The starting design was a 90-residue minibinder that laid its third helix across an AraC effector-binding domain-containing protein from Actinomycetes, with its first helix adding contacts alongside.

Target sequence: METRIVGRSAFRLVGHATRVPLIHRGVNPYIQRHVAALPAQEHLRLKALGDAEPAGLLAVCADLDADYGEGSELTYLHGVAVSRSTQVPADLDVIEVPAGRWVVIRVVGPHPQMLQRTWADAATGWFPFNPWRLRPGPEIVAVSAPTDDPGSPTRELWLPVEPA

Starting binder: EEEEEEEEDEKILRKLLKLIRRLLLRWMFEEGDDEEGDDDEEDDEEDEEELEEKEDKLEKSKWGNFNWRKYIRKIIGRIELIKQLEKALQ

Binder Leu81, Ile82, Leu85 and Leu89 met a largely nonpolar surface that included target Leu22, Ala59, Leu115 and Val141. Binder Arg78 and Glu86 formed salt bridges with target Glu139 and Arg155, respectively. All structures and binding effects here were computed, not measured. Each round edited the template, the best binder so far, and the contact partners named are always target residues.

Round 1 tried p.Gly77Leu + p.Glu80Asn. Gly77 had only grazed Leu22, His24 and Tyr68, while Glu80 touched His24, Arg25 and Gly26. The predicted effect was strongly positive, and this became the template. Leu77 packed against Leu22, His24 and Tyr68 through Glu70, and Asn80 added a hydrogen bond to the Ile23 backbone. Leucine probably filled empty space, although either edit could have contributed.

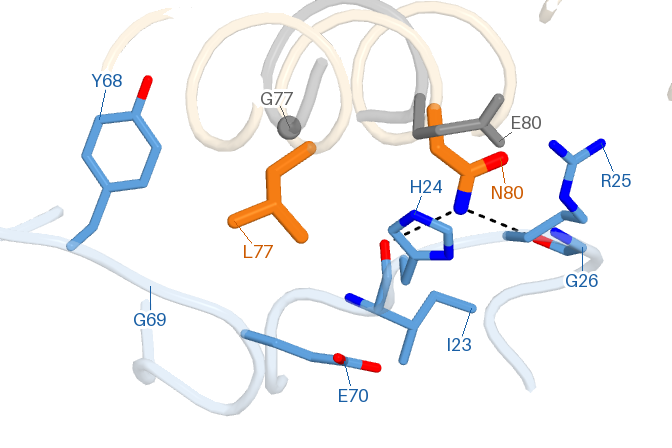
p.Gly77Leu + p.Glu80Asn near target Ile23, His24 and Tyr68, with old side chains gray, new ones orange and target residues blue. In every panel, a dashed line is a polar contact in that particular model; the text follows the consensus of the predictions, so the two can differ.

In round 2, p.Leu77Arg replaced the leucine lying against Leu22, His24 and Tyr68 through Glu70. Predicted affinity fell, so leucine stayed. Arginine hydrogen-bonded to the Asp67 backbone but left Leu22, Gly69 and Glu70, suggesting that the bond could not repay the lost packing.

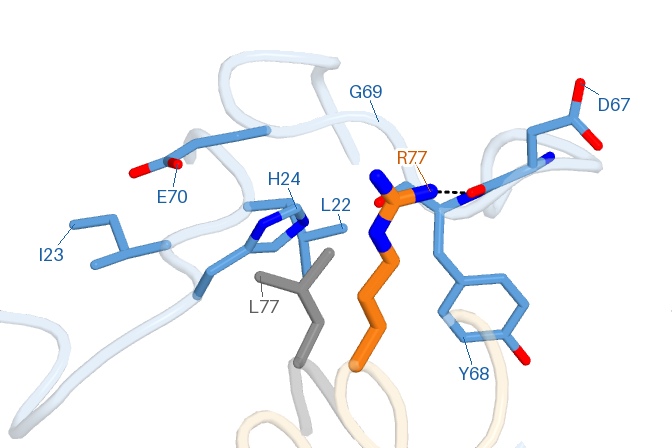
p.Leu77Arg near target Leu22, Asp67 and Tyr68.

Round 3 made p.Lys74Val + p.Glu86Leu. Lys74 had hydrogen-bonded to Ala66 and Tyr68, and Glu86 paired with Arg155. The calculation strongly disfavored the pair. No reliable pose emerged, leaving the cause unresolved.

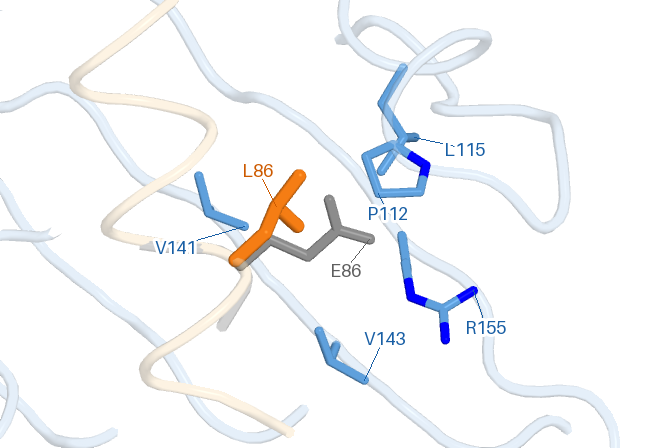
p.Glu86Leu near target Leu115 and Arg155.

Round 4, p.Leu81Phe + p.Leu85Tyr, changed Leu81, against Leu22, Cys61 and Leu74, and Leu85, against Ala59, Tyr76 and Val141. It came out far behind in the prediction. The binder could not be placed with confidence, so crowding by the rings was only a possibility.

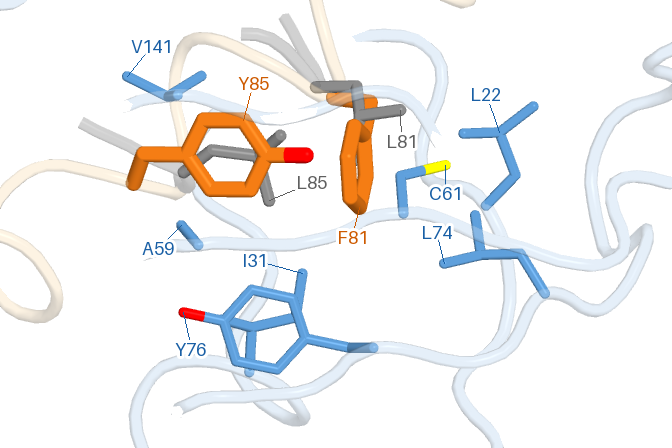
p.Leu81Phe + p.Leu85Tyr near target Leu22, Cys61 and Tyr76.

Round 5 applied p.Asp34Glu to a loop residue with no lasting target contact. Predicted binding was essentially unchanged, and the template stood. Glutamate kept the charge and likewise found no partner.

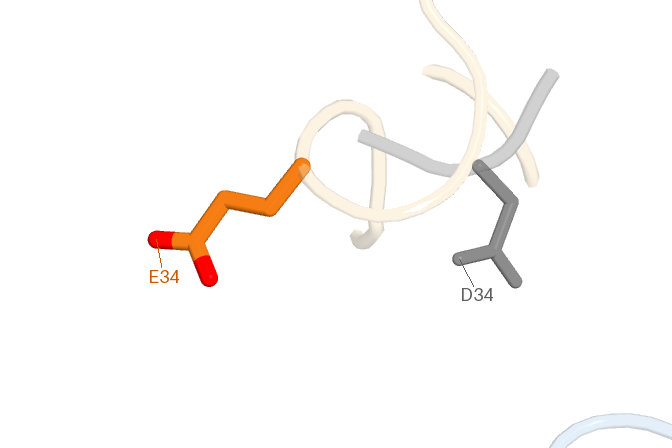
p.Asp34Glu, with the old binder overlaid on the new pose and no target residue nearby.

In round 6, p.Gln84Ser shortened a residue that touched Val27 and hydrogen-bonded to the Gly26 and Asn28 backbones. Predicted affinity rose, and the edit was kept. Serine retained the Asn28 bond, while binder Lys83 and Lys87 reached Val27, perhaps because the smaller side chain let that target loop settle closer.

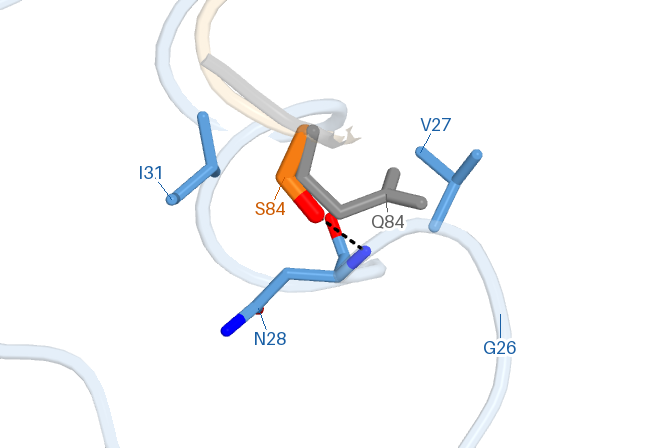
p.Gln84Ser near target Gly26, Val27 and Asn28.

Round 7 tested p.Arg14Ile + p.Leu85Tyr. Arg14 had rested on Phe129, and Leu85 on Ala59, Tyr76 and Val141. The predicted effect was about neutral, and neither edit was kept. Both new residues held the same partners. Tyrosine thus seemed tolerable at 85, which cast suspicion on binder Phe81 in round 4.

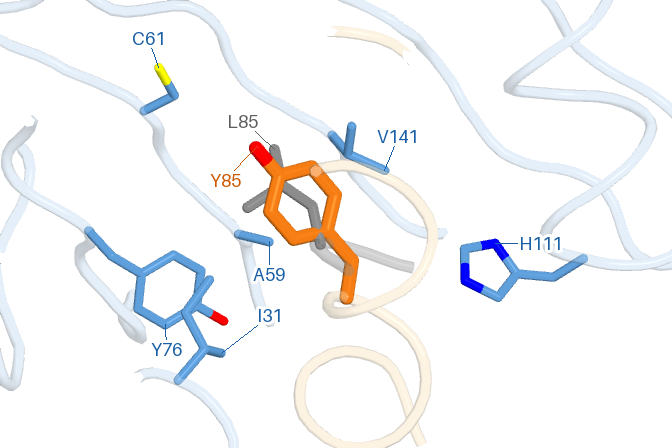
p.Leu85Tyr near target Ala59, Tyr76 and Val141.

Round 8 brought p.Arg14Ser + p.Arg78Tyr. Arg14 had touched Phe129, while Arg78 contacted Tyr68 and Trp119 and paired with Glu139. Predicted binding was greatly reduced. Ser14 lost contact, and Tyr78 replaced the salt bridge with a hydrogen bond. Losing the charge pair may have outweighed new packing on Leu157 and Leu159, though the edits were not separated.

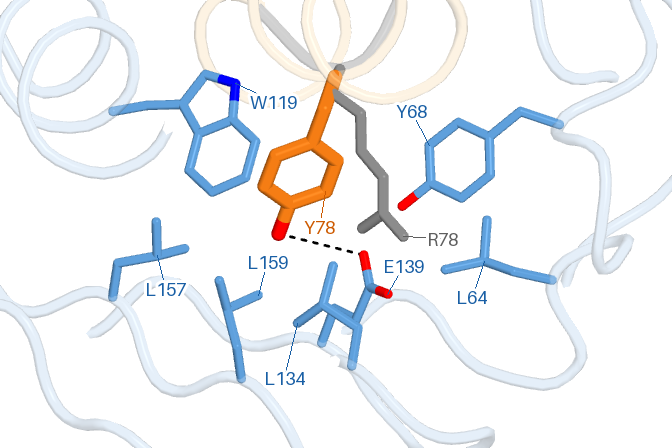
p.Arg78Tyr near target Tyr68, Trp119 and Glu139.

Round 9, p.Glu31Pro + p.Leu77Phe, altered a glutamate that brushed Arg25 and Gly26 and the leucine between the His24 and Tyr68 loops. The predicted effect was strongly negative. Pro31 had no stable contact, and Phe77 kept only His24 and Tyr68. Proline may have disturbed the first helix, or the ring may have fitted poorly.

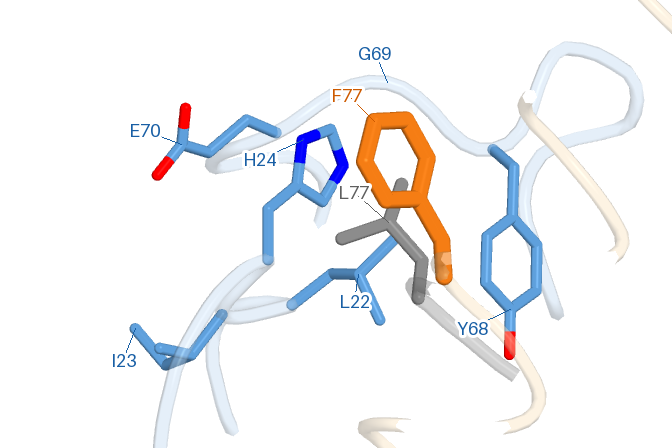
p.Leu77Phe near target Leu22, His24 and Tyr68.

In round 10, p.Ile82Val trimmed a side chain touching Leu115 and Trp119. It came out about level in the prediction, and isoleucine stayed. Valine kept both partners and added Gln116, so the missing methyl group appeared dispensable.

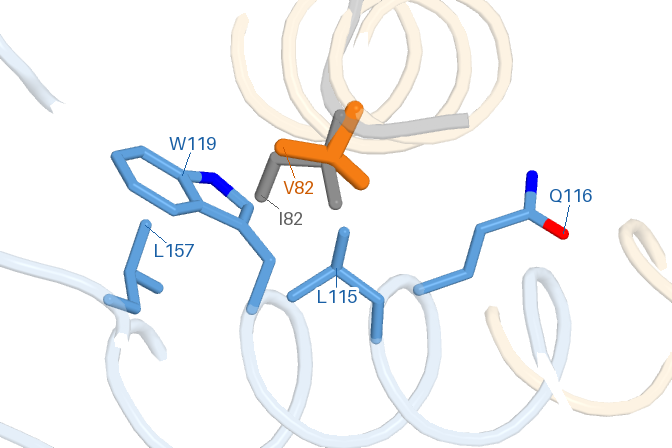
p.Ile82Val near target Leu115, Gln116 and Trp119.

Round 11 combined p.Met28Ile + p.Ile79Leu. Met28 had lain against Gln116 and Arg117, and Ile79 against Gln116 and Trp119. The calculation favored the pair, which entered the template. Ile28 touched Gln113 and Gln116, while Leu79 added Ala120 and a hydrogen bond from its backbone to Gln116. Together they may have seated both binder helices better on this target helix.

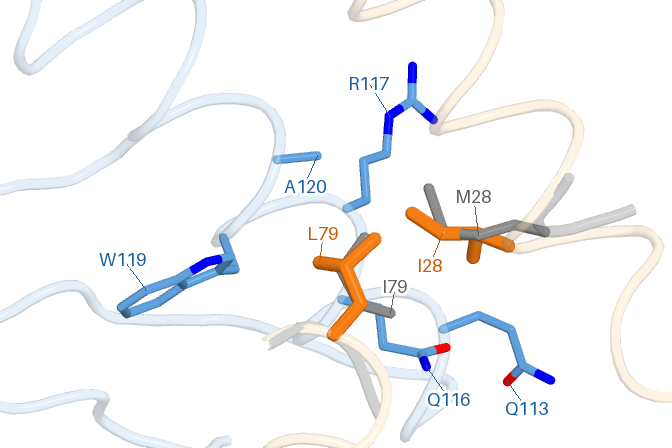
p.Met28Ile + p.Ile79Leu near target Gln113, Gln116 and Ala120.

Round 12 tried p.Ile20Arg + p.Lys74Phe. Ile20 had scarcely reached Thr124, and Lys74 hydrogen-bonded to Ala66 and Tyr68. Predicted affinity fell sharply. Arg20 found no steady partner, and Phe74 lay against Tyr68, Trp119 and Leu134 without those bonds. The binder shifted and lost first-helix contacts with Pro128 and Phe129, a plausible part of the cost.

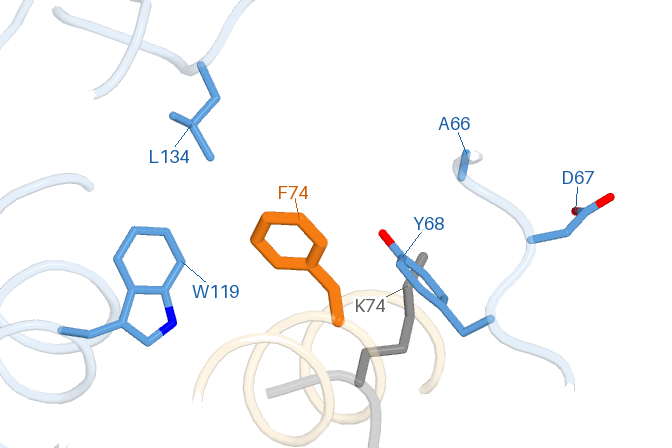
p.Lys74Phe near target Ala66, Tyr68 and Leu134.

Round 13, p.Leu77Phe + p.Leu81Trp, enlarged two leucines that shared Leu22, with Leu81 also touching Cys61 and Leu74. The pair came out behind in the prediction. Phe77 moved from His24 toward Cys61 and Leu74, and Trp81 met Cys61 and Val141. The rings apparently rearranged packing that had suited leucine.

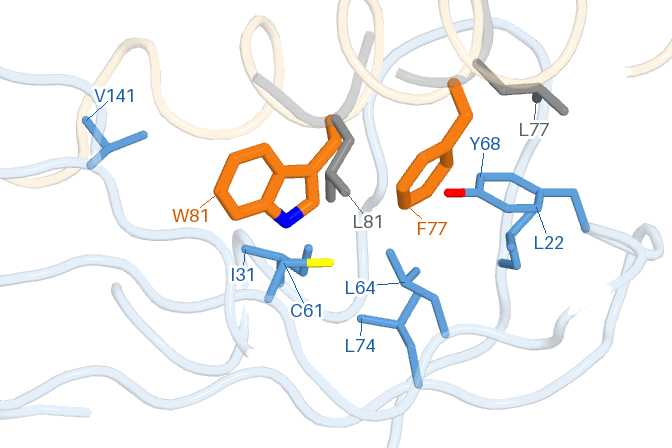
p.Leu77Phe + p.Leu81Trp near target Leu22, Cys61 and Val141.

Round 14 made p.Lys74Val + p.Lys87Phe. Lys74 had bonded to Ala66 and Tyr68, and Lys87 touched Val27 and Pro112. Predicted binding was much reduced. Val74 kept only packing on Tyr68, and Phe87 only on Val27. The repeated losses pointed to Lys74's hydrogen bonds, although it had never been changed alone.

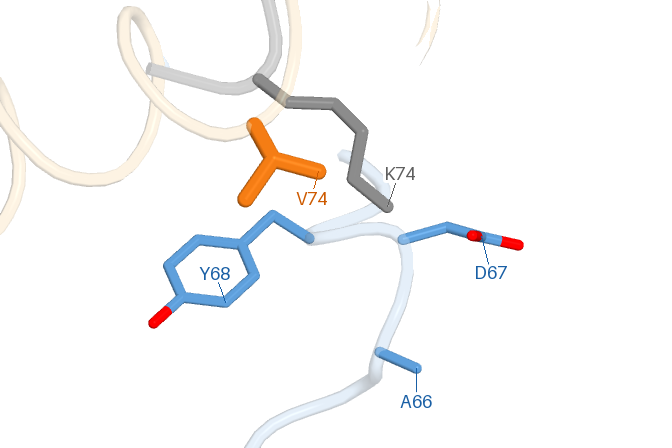
p.Lys74Val near target Ala66, Asp67 and Tyr68.

In round 15, p.Leu24Ile + p.Arg78Tyr changed a leucine on Ala120 and the arginine paired with Glu139. This was heavily disfavored by the calculation. Ile24 lost contact, and Tyr78 again offered Glu139 only a hydrogen bond, strengthening the inference that this carboxylate preferred a positive partner.

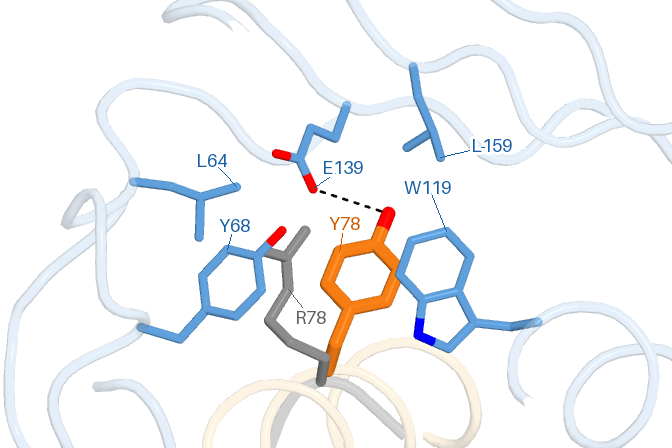
p.Arg78Tyr near target Leu64, Trp119 and Glu139.

Round 16 tested p.Leu77Ser + p.Leu79Trp. Leu77 had spanned the His24 and Tyr68 loops, and Leu79 touched Gln116, Trp119 and Ala120. The predicted effect was large and negative. Ser77 hydrogen-bonded to His24 but packed only on Tyr68, while Trp79 lost Ala120. Too little bulk at 77, too much at 79, or both could have been responsible.

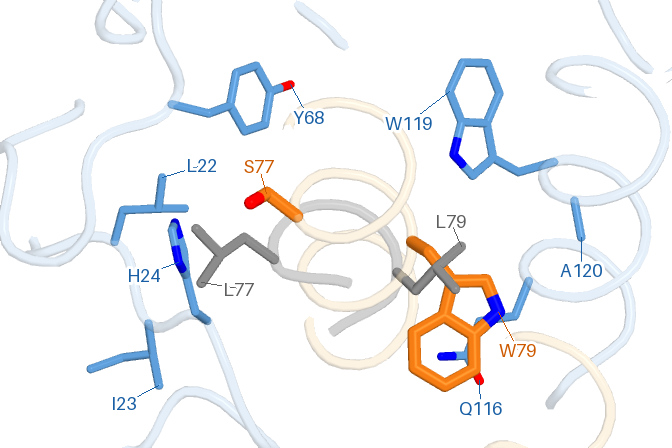
p.Leu77Ser + p.Leu79Trp near target His24, Tyr68 and Trp119.

Round 17 introduced p.Leu17Tyr + p.Glu86Leu. Leu17 had touched Thr124, Pro128 and Phe129, while Glu86 met His111, Pro112 and Leu115 and paired with Arg155. Predicted affinity held about steady, and the template stood. Both replacements kept those neighbors, though the salt bridge vanished. That bridge therefore seemed optional, making p.Lys74Val the likelier cause in round 3.

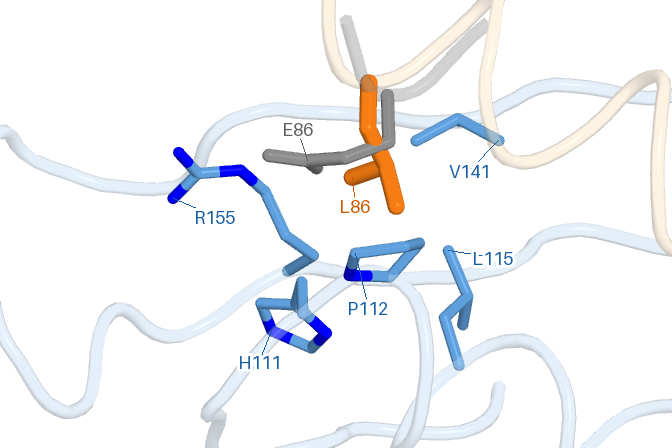
p.Glu86Leu near target His111, Leu115 and Arg155.

Round 18 applied p.Lys83Ile + p.Leu89Tyr. Lys83 had touched Pro112, and Leu89 sat among Leu57, Leu58, Ala59, Val141 and Val143. Predicted binding was sharply reduced. Ile83 added Val27 and Gln116, but Tyr89 retained only Val143, suggesting that its ring did not fit the nonpolar pocket.

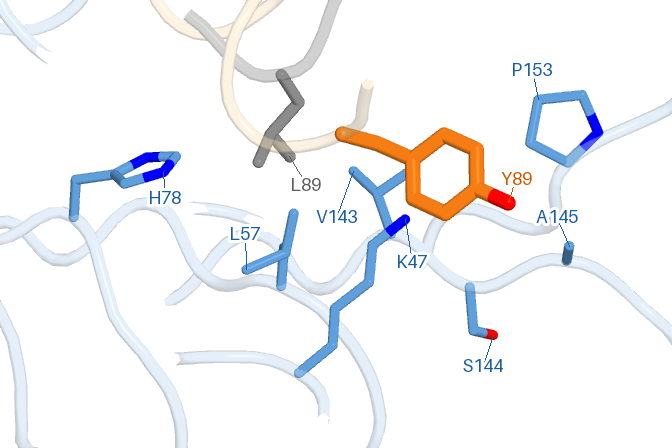
p.Leu89Tyr near target Leu57, His78 and Val143.

The best design was the template from round 11, carrying p.Met28Ile + p.Gly77Leu + p.Ile79Leu + p.Glu80Asn + p.Gln84Ser. It came out far ahead of the start in the prediction, with a confidently modelled interface.

Final binder: EEEEEEEEDEKILRKLLKLIRRLLLRWIFEEGDDEEGDDDEEDDEEDEEELEEKEDKLEKSKWGNFNWRKYIRKIILRLNLIKSLEKALQ

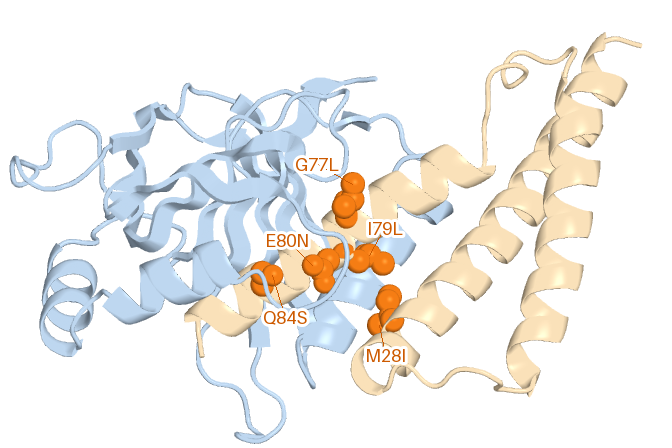
The final complex, with the target pale blue, the binder pale orange and side chains that differ from the start as orange spheres.

Against this target, the predictions favored a third helix with aliphatic side chains: leucine at binder position 77 between the target's His24 and Tyr68 loops, at 79 against its Gln116 helix, and at 81 and 89 on its nonpolar surface. They also favored keeping binder Lys74 for the target's Ala66 backbone and binder Arg78 for its Glu139, with compact polar residues at 80 and 84 to hydrogen-bond to loop backbone. Nonpolar residues at 17, 24 and 28 supplied support from the first helix, and positions 82, 85 and 86 allowed some latitude. The changes to avoid, mostly inferred from paired edits, were aromatic rings at 77, 79, 81 or 89, a charged or small residue at 77, and loss of the positive side chains at 74 and 78.